User: The target is a bacterial DUF2750 domain-containing protein, possibly just one domain of it. What is its site like for this nanobody?

Target: MSEFAHDPSFQRFVEEAKTEGVVWTLADGEDLLVVESVEFEETDVMPFWSNKADAQAHCSDEWENYKPEAIPLDVFCEGWLKEMYDDGVLIGTNWDESLNGPEVEPRELLEALALLQ

Starting nanobody: QVQLQESGGGLVQAGGSLRLSCAASGYTVSLLTMGWYRQAPGKEREFVAAILLETNLNYADSVKGRFTISRDNAKNTVYLQMNSLKPEDTAVYYCAARGILSRGPYDYWGQGTQVTVSS

Here is the predicted structure of the unmutated complex.
């Protein structure tokens, strides 16, 4: 909560996700995009965006075969975040084109999405 | 504890159609990657089709245009519609699933259903 409460990209993710009712990630065939954390050893991060265009902007170079995949916000909160918590996977929220941005714990993100109802 | 139950297999003449069903229990299909595999006698098990999320559908080249995978979340069931069947499609068809965050081999498998296509 307090770590990212004032981060603009995190705040935009939360606000836009609630407004649009959907979040976006990337998939290549049946494989979802997963990257290694820059802050924590042996920790996976899944990047998500609050709009399709931002996700699509990353489908180039080594990620050229990835495509944006929409996840309804209720499914994301009720299922995906729980799965990520159980697997120790962090969420990247609205990373920029240089892949800069927060790596958020699932519980922290769920609290933010629930508080802004 | 995901359990998968296939149904809909049988004997059909070449050019015919069958629809396979895979009912899942113990987990919601919207949180699974689900797919169909098949194995003919003396051959390795091979990929047929998979569904990830509502719009991410993947097919083996040998079945593109003839087979369609789909999902009914309300019934917690995945389907494989098989049209224009050929004798080469004769195999045991297995439903398989893995968690949406998993990579690598599928963790859950049904018992299989026999599809036999006669000439």
């Amino acid at each position: 909560m307090s770590e990212f409460a004032h981060d603009p990209s995190f705040q935009r993710f939360v606000e836009e996700a609630k407004t649009e009712g959907v979040v976006w990630t990337l998939a290549d065939g049946e494989d979802l995009l997963v990257v290694e954390s820059v802050e924590f050893e042996e920790t996976d991060v899944m990047p998500f965006w609050s709009n399709k265009a931002d996700a699509q902007a990353h489908c180039s170079d080594e990620w050229e075969n990835y495509k944006p995949e929409a996840i309804p916000l209720d499914v994301f909160c009720e299922g995906w975040l729980k799965e990520m918590y159980d697997d120790g996977v962090l969420i990247g929220t609205n990373w920029d084109e240089s892949l800069n941005g927060p790596e958020v714990e699932p519980r922290e993100l769920l609290e933010a999405l629930a508080l802004l109802q | 504890q995901v359990q998968l139950q296939e149904s809909g297999g049988g004997l059909v003449q070449a050019g015919g159609s069958l629809r396979l069903s895979c009912a899942a229990s113990g987990y919601t299909v919207s949180l699974l990657t689900m797919g169909w595999y098949r194995q003919a006698p003396g051959k390795e098990r091979e990929f047929v089709a998979a569904i990830l999320l509502e719009t991410n559908l993947n097919y083996a080249d040998s079945v593109k245009g003839r087979f369609t995978i789909s999902r009914d979340n309300a019934k917690n069931t995945v389907y494989l519609q098989m049209n224009s069947l050929k004798p080469e499609d004769t195999a045991v068809y297995y439903c398989a699933a893995r968690g949406i965050l998993s990579r690598g081999p599928y963790d859950y498998w049904g018992q299989g259903t026999q599809v036999t296509v006669s000439s």

Model: The site combines an acidic loop around target Glu30, strands bearing Met46 and Glu69, and a helical surface around Trp80 and Glu83. Numbering is sequential along each chain, not by an antibody scheme. All structures and outcomes here come from computation, not from experiment.

User: Binder Thr33 in CDR1 rests against target Glu30. What does Thr33Arg do?

Model: The modelled interface deteriorates sharply, and no reliable arrangement emerges. Arginine complements the loop's charge but may be too long for this spot. Threonine stays.

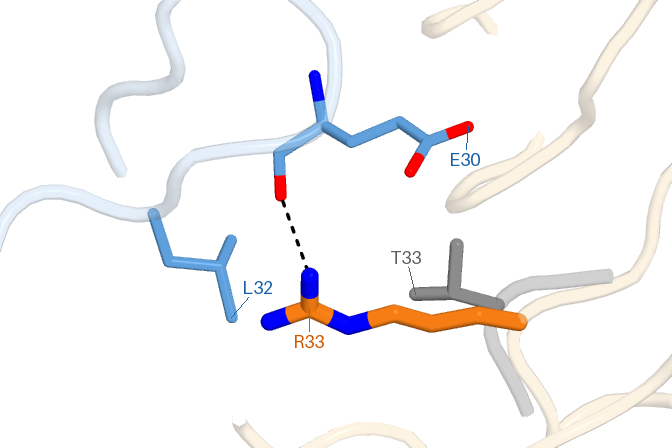
Thr33Arg near target Glu30 and Leu32, with the old side chain gray, the new one orange and target residues blue. Throughout, dashed lines are the polar contacts of just the one model drawn; the discussion ignores those that don't recur across predictions.

User: Binder Leu53 in CDR2 contacts target Glu69 and Trp80. How does Leu53Gly fare?

Model: It is predicted to be tolerated, without advantage, so leucine stays. Glycine only grazes Glu69, which binder Asn56 releases. Binder Glu54 may compensate, gaining a backbone hydrogen bond to Glu69 and contact with target Pro72.

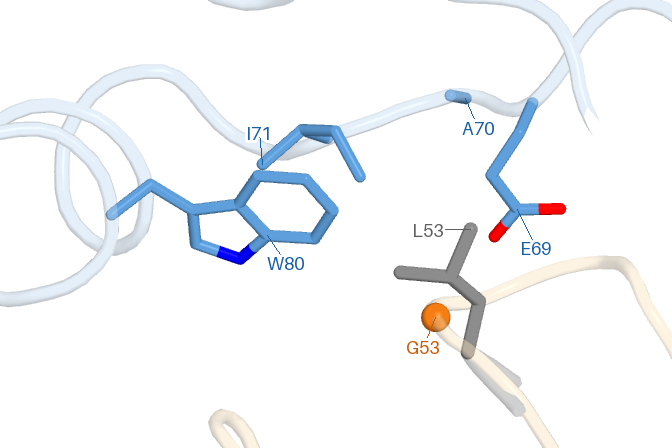
Leu53Gly beside target Glu69, Ile71 and Trp80.

User: Binder Val29 and Ser30 in CDR1 have no lasting target contacts. What about Val29Phe with Ser30Glu?

Model: The modelled interface improves, making this the best design so far. Neither new residue holds on to the target, so contacts do not explain the gain, and neither replacement can be credited alone.

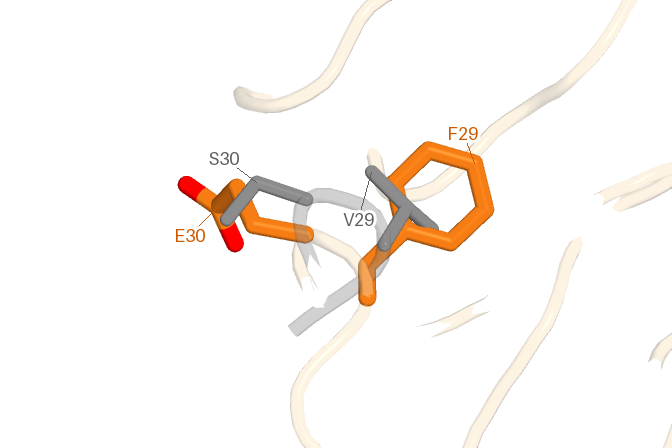
Val29Phe and Ser30Glu, with no target residue close enough to draw.

User: Binder Leu31 in CDR1 meets target Gly79 and Glu83, while Leu52 in CDR2 meets target Glu30. What follows from Leu31Tyr with Leu52Phe?

Model: This variant is far less likely to bind, by the model, and is dropped. It cannot be placed with confidence; either aromatic ring might crowd a surface that accommodates leucine.

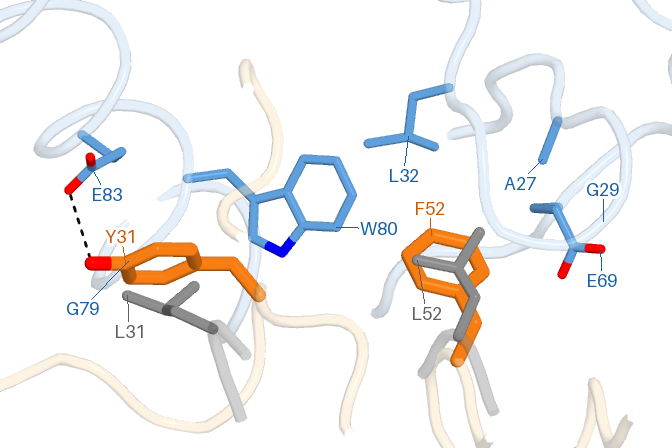
Leu31Tyr and Leu52Phe among target Leu32, Glu69, Gly79, Trp80 and Glu83.

User: Suppose Leu52Phe comes with Tyr106His, in CDR3, where the tyrosine only brushes target Glu30?

Model: The pair is predicted to be very damaging and is not kept. Phe52 lies against target Leu32 and Trp80 instead of Glu30, while His106 remains marginal. Binder Asn58 loses target Gly29, and binder Leu101 trades Trp80 for Asp87. Both variants with Phe52 suffer, suggesting that its bulk shifts the fit, though neither isolates it.

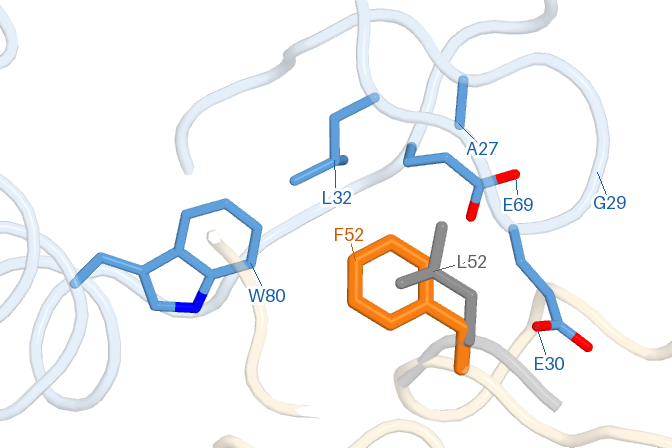
Leu52Phe near target Glu30, Leu32 and Trp80.

User: Binder Asn58 in CDR2 sits against target Gly29. What if Asn58His accompanies Tyr106Thr, at that light contact with target Glu30?

Model: The modelled interface deteriorates greatly, so both are discarded. Without a trustworthy complex, contacts cannot show which replacement is responsible.

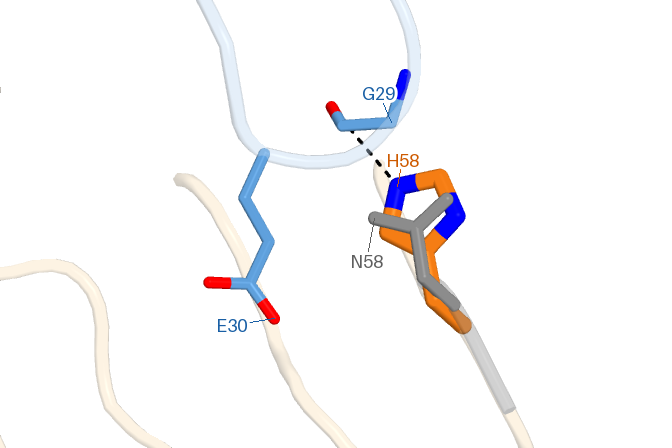
Asn58His beside target Gly29 and Glu30.

User: Binder Leu101 in CDR3 nestles against target Met46, Trp80, Glu83 and Met84. How about Leu101Tyr with Leu31Asn, at the Gly79 and Glu83 contact?

Model: The variant is less likely to bind, by the model, and both leucines stay. Asn31 retains only Gly79. Tyr101 exchanges Trp80 and Met84 for target Asp87 and Val89, and binder Leu52 loses target Glu30. The more polar side chains probably cover the helical surface less well.

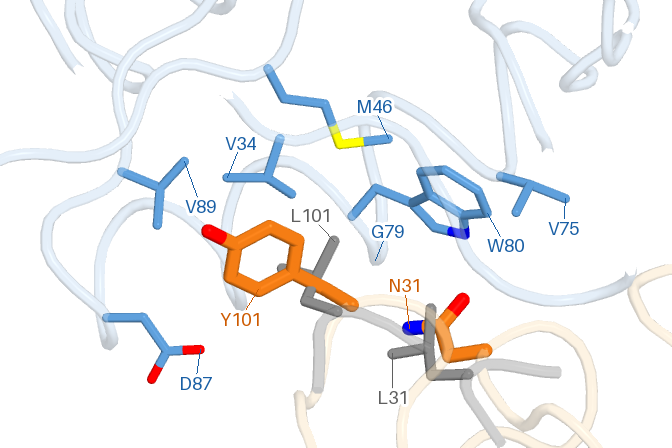
Leu31Asn and Leu101Tyr with target Met46, Gly79, Trp80, Asp87 and Val89.

User: What about Leu31Gly at that same helical contact, plus Leu57Arg in CDR2, where the leucine has no regular target partner?

Model: Together they are predicted to be severely damaging and are left behind. No dependable complex results. Glycine removes the side chain that covers the helix and may loosen CDR1, but Arg57 could also contribute.

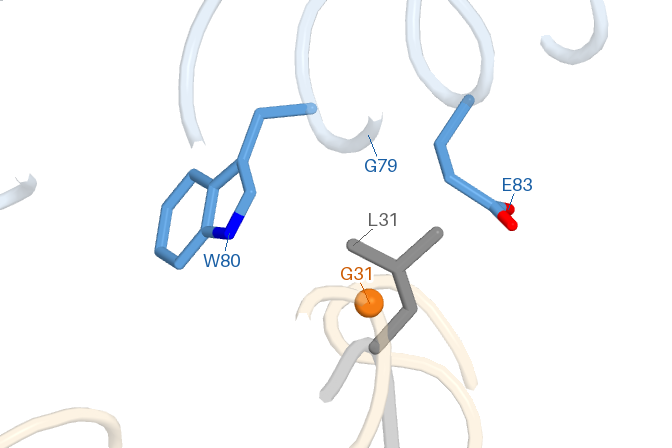
Leu31Gly near target Gly79, Trp80 and Glu83.

User: Binder Tyr27 in CDR1 leans on and hydrogen-bonds to target Glu83; Arg103 in CDR3 skims target Leu32 and Val34. What do Tyr27Arg and Arg103Phe do?

Model: The modelled interface deteriorates, and neither is kept. Arg27 forms a salt bridge with Glu83, and Phe103 settles against Leu32 and Val34. Both look chemically sensible, so the contacts leave the decline unexplained.

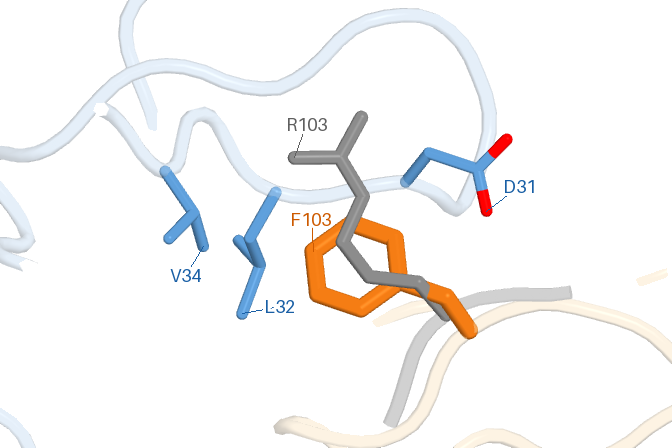
Arg103Phe beside target Asp31, Leu32 and Val34.

User: In the best design so far, binder Thr33 hardly reaches target Glu30. What happens with Thr33Val?

Model: The modelled interface improves greatly, and valine is carried forward. Val33 sits against target Glu30, to which binder Asn58 gains a hydrogen bond. Binder Leu52 gains target Glu69, Leu101 swaps target Trp80 for Asp87, and Leu31 loses target Glu83. Valine keeps threonine's shape with a methyl in place of the hydroxyl, which plausibly suits the glutamate's carbon stem without arginine's bulk.

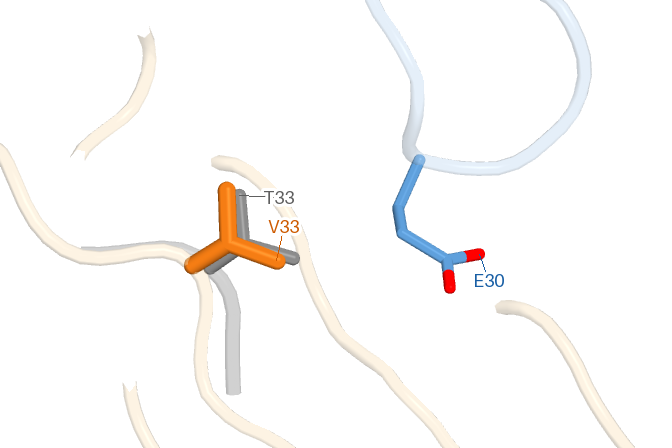
Thr33Val next to target Glu30.

User: Binder Tyr106 now hydrogen-bonds to target Glu30, and Leu53 still contacts target Glu69 and Trp80. And Leu53Ile with Tyr106Trp?

Model: This variant is much less likely to bind, by the model, and is set aside. Ile53 adds target Ile71, but Trp106 lacks the hydrogen bond. Binder Leu52 loses Glu69, and target Gly29 passes from binder Asn58 to Asn56. The altered branching or larger ring may disturb neighbouring contacts.

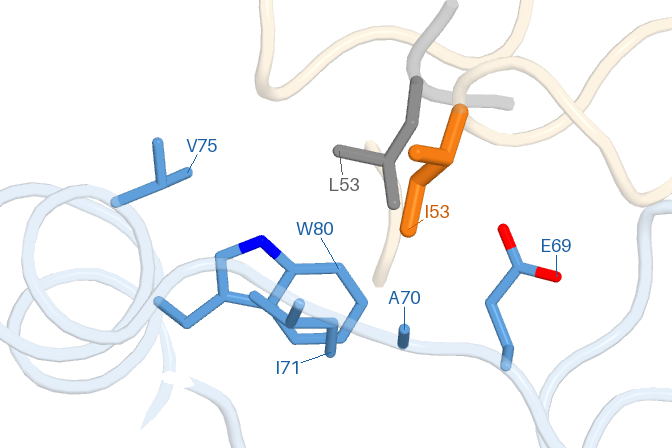
Leu53Ile among target Glu69, Ile71 and Trp80.

User: Binder Asn58 touches target Gly29 and hydrogen-bonds to target Glu30, while binder Glu54 has no persistent partner. What about Glu54Gly with Asn58Arg?

Model: The pair is predicted to be advantageous and gives the best design so far. Arg58 keeps Gly29, forms salt bridges with target Asp28, Glu30 and Asp31, and hydrogen-bonds to the Asp28 backbone. Gly54 grazes target Glu69. Binder Glu30 and Leu31 gain helical contacts, while some CDR2 contacts lapse. Charge matching probably helps, through adding arginine, removing glutamate or both.

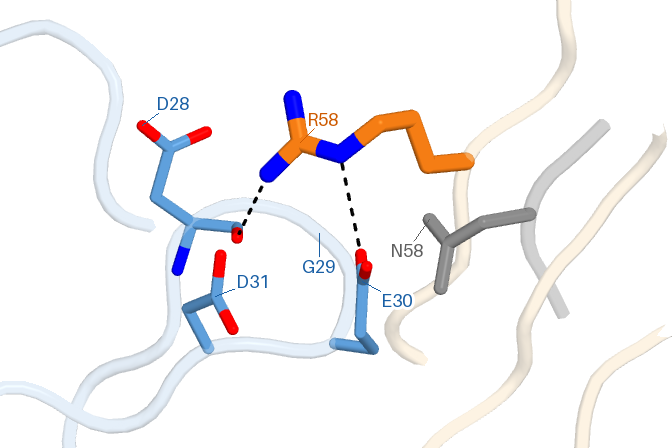
Asn58Arg with target Asp28, Gly29, Glu30 and Asp31.

User: Binder Glu30 now touches target Val75, and its backbone hydrogen-bonds to Trp80. Binder Ala50 in CDR2 abuts target Glu30. How do Glu30Asn and Ala50Tyr fare?

Model: They are predicted to be damaging together and are not adopted. Asn30 preserves both contacts. Tyr50 meets target Gly29 and Glu30, hydrogen-bonding to the latter's backbone, and binder Asn56 gains contacts. However, binder Leu52 loses target Leu32 and Glu69, and Leu53 loses its backbone bond to Glu69, so the ring may displace its neighbours.

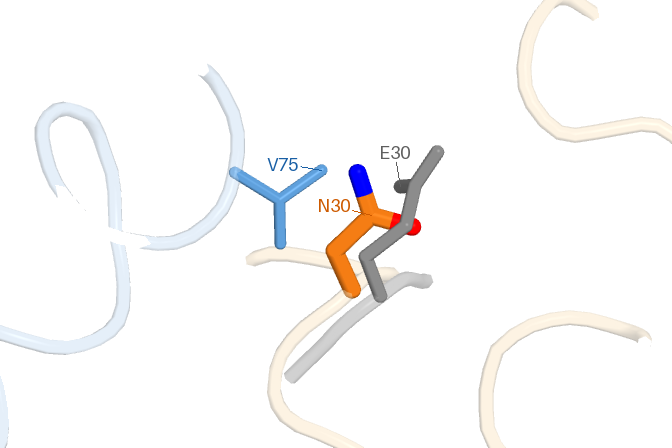
Binder Glu30Asn near target Val75.

User: What if binder Glu30Asp, at those same contacts, accompanies Tyr106Val, where the tyrosine again only brushes target Glu30?

Model: The modelled interface is essentially unchanged, and the best design so far stands. Asp30 keeps Val75 without the Trp80 bond, and Val106 has no stable contact. Neither that bond nor the tyrosine seems essential in this design.

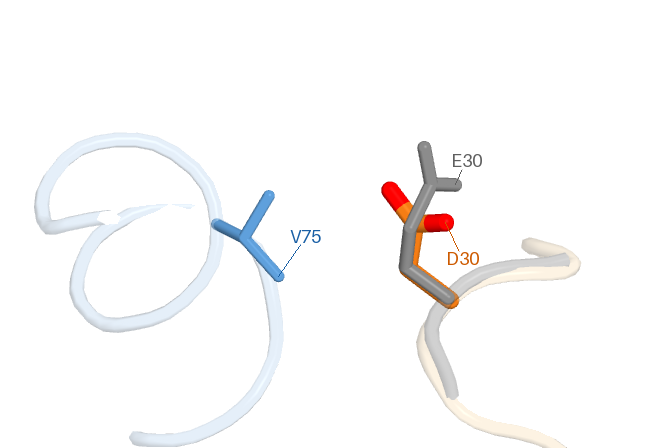
Binder Glu30Asp beside target Val75.

User: Binder Ile51 in CDR2 makes only glancing contact with target Glu30. What does Ile51Asn do?

Model: It is predicted to be highly damaging, so isoleucine stays. Asn51 has no consistent target partner. Binder Glu30 loses target Val75 and Trp80, and binder Leu53 touches target Glu69 but loses its backbone bond there. Position 51 usually faces a nanobody's core, so a polar residue may unsettle the loops' support.

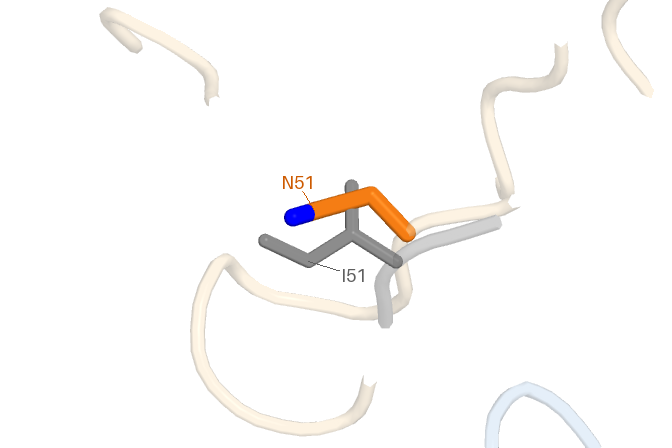
Ile51Asn, with no target residue near enough to show.

User: Binder Val33 and Ala50 both lie against target Glu30. What about Val33Leu with Ala50Asp?

Model: The modelled interface deteriorates steeply, leaving no credible arrangement, and neither is retained. Leucine may be too large, and aspartate may repel the acidic loop.

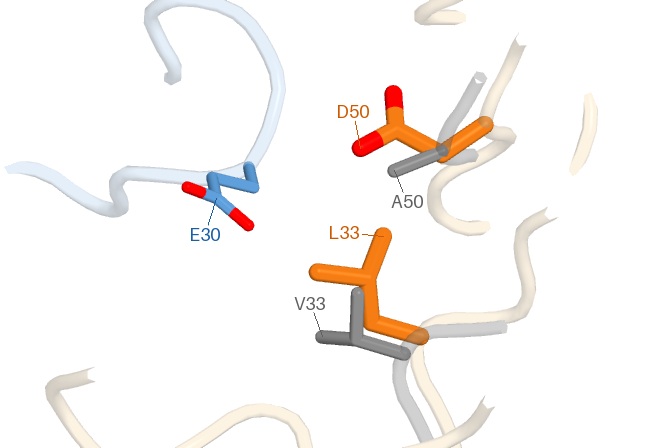
Val33Leu and Ala50Asp around target Glu30.

User: Which design is best overall, and what does this target want?

Model: The best carries Val29Phe, Ser30Glu, Thr33Val, Glu54Gly and Asn58Arg. It is far more likely to bind than the starting nanobody, by the model, and its interface is predicted with confidence.

Final nanobody: QVQLQESGGGLVQAGGSLRLSCAASGYTFELLVMGWYRQAPGKEREFVAAILLGTNLRYADSVKGRFTISRDNAKNTVYLQMNSLKPEDTAVYYCAARGILSRGPYDYWGQGTQVTVSS

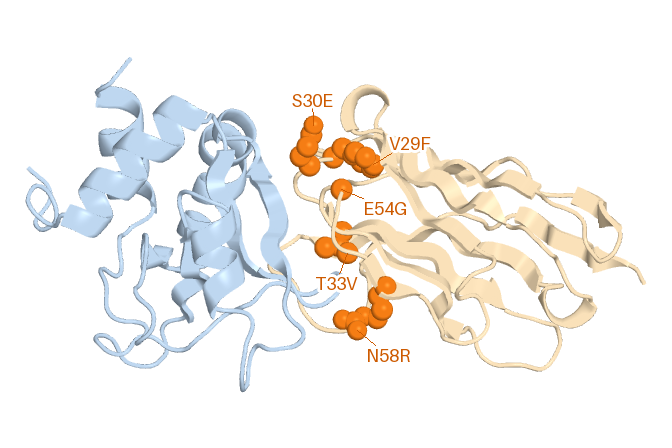
The final complex, with the target pale blue, the binder pale orange and side chains that differ from the start as orange spheres.

At the target's acidic loop, the predictions favor compact nonpolar side chains, binder Val33 and Ala50, alongside salt bridges from Arg58 and Arg98. Only valine's benefit is isolated. Against the helical surface, they favor keeping aliphatic binder Leu31, Ile100 and Leu101, with Tyr27 hydrogen-bonding to target Glu83. In CDR2, Leu52 covers target Leu32, while Thr55, Asn56 and the Leu53 backbone hydrogen-bond to target Glu69, probably supported by hydrophobic Ile51.

The predictions argue against arginine at binder position 33 and asparagine at 51. Paired replacements also caution against leucine at 33, bulk or negative charge at 50, phenylalanine at 52, and giving up the leucines at 31 and 101. Positive charge appears useful only where it fits, and extra contacts alone do not ensure a better modelled interface.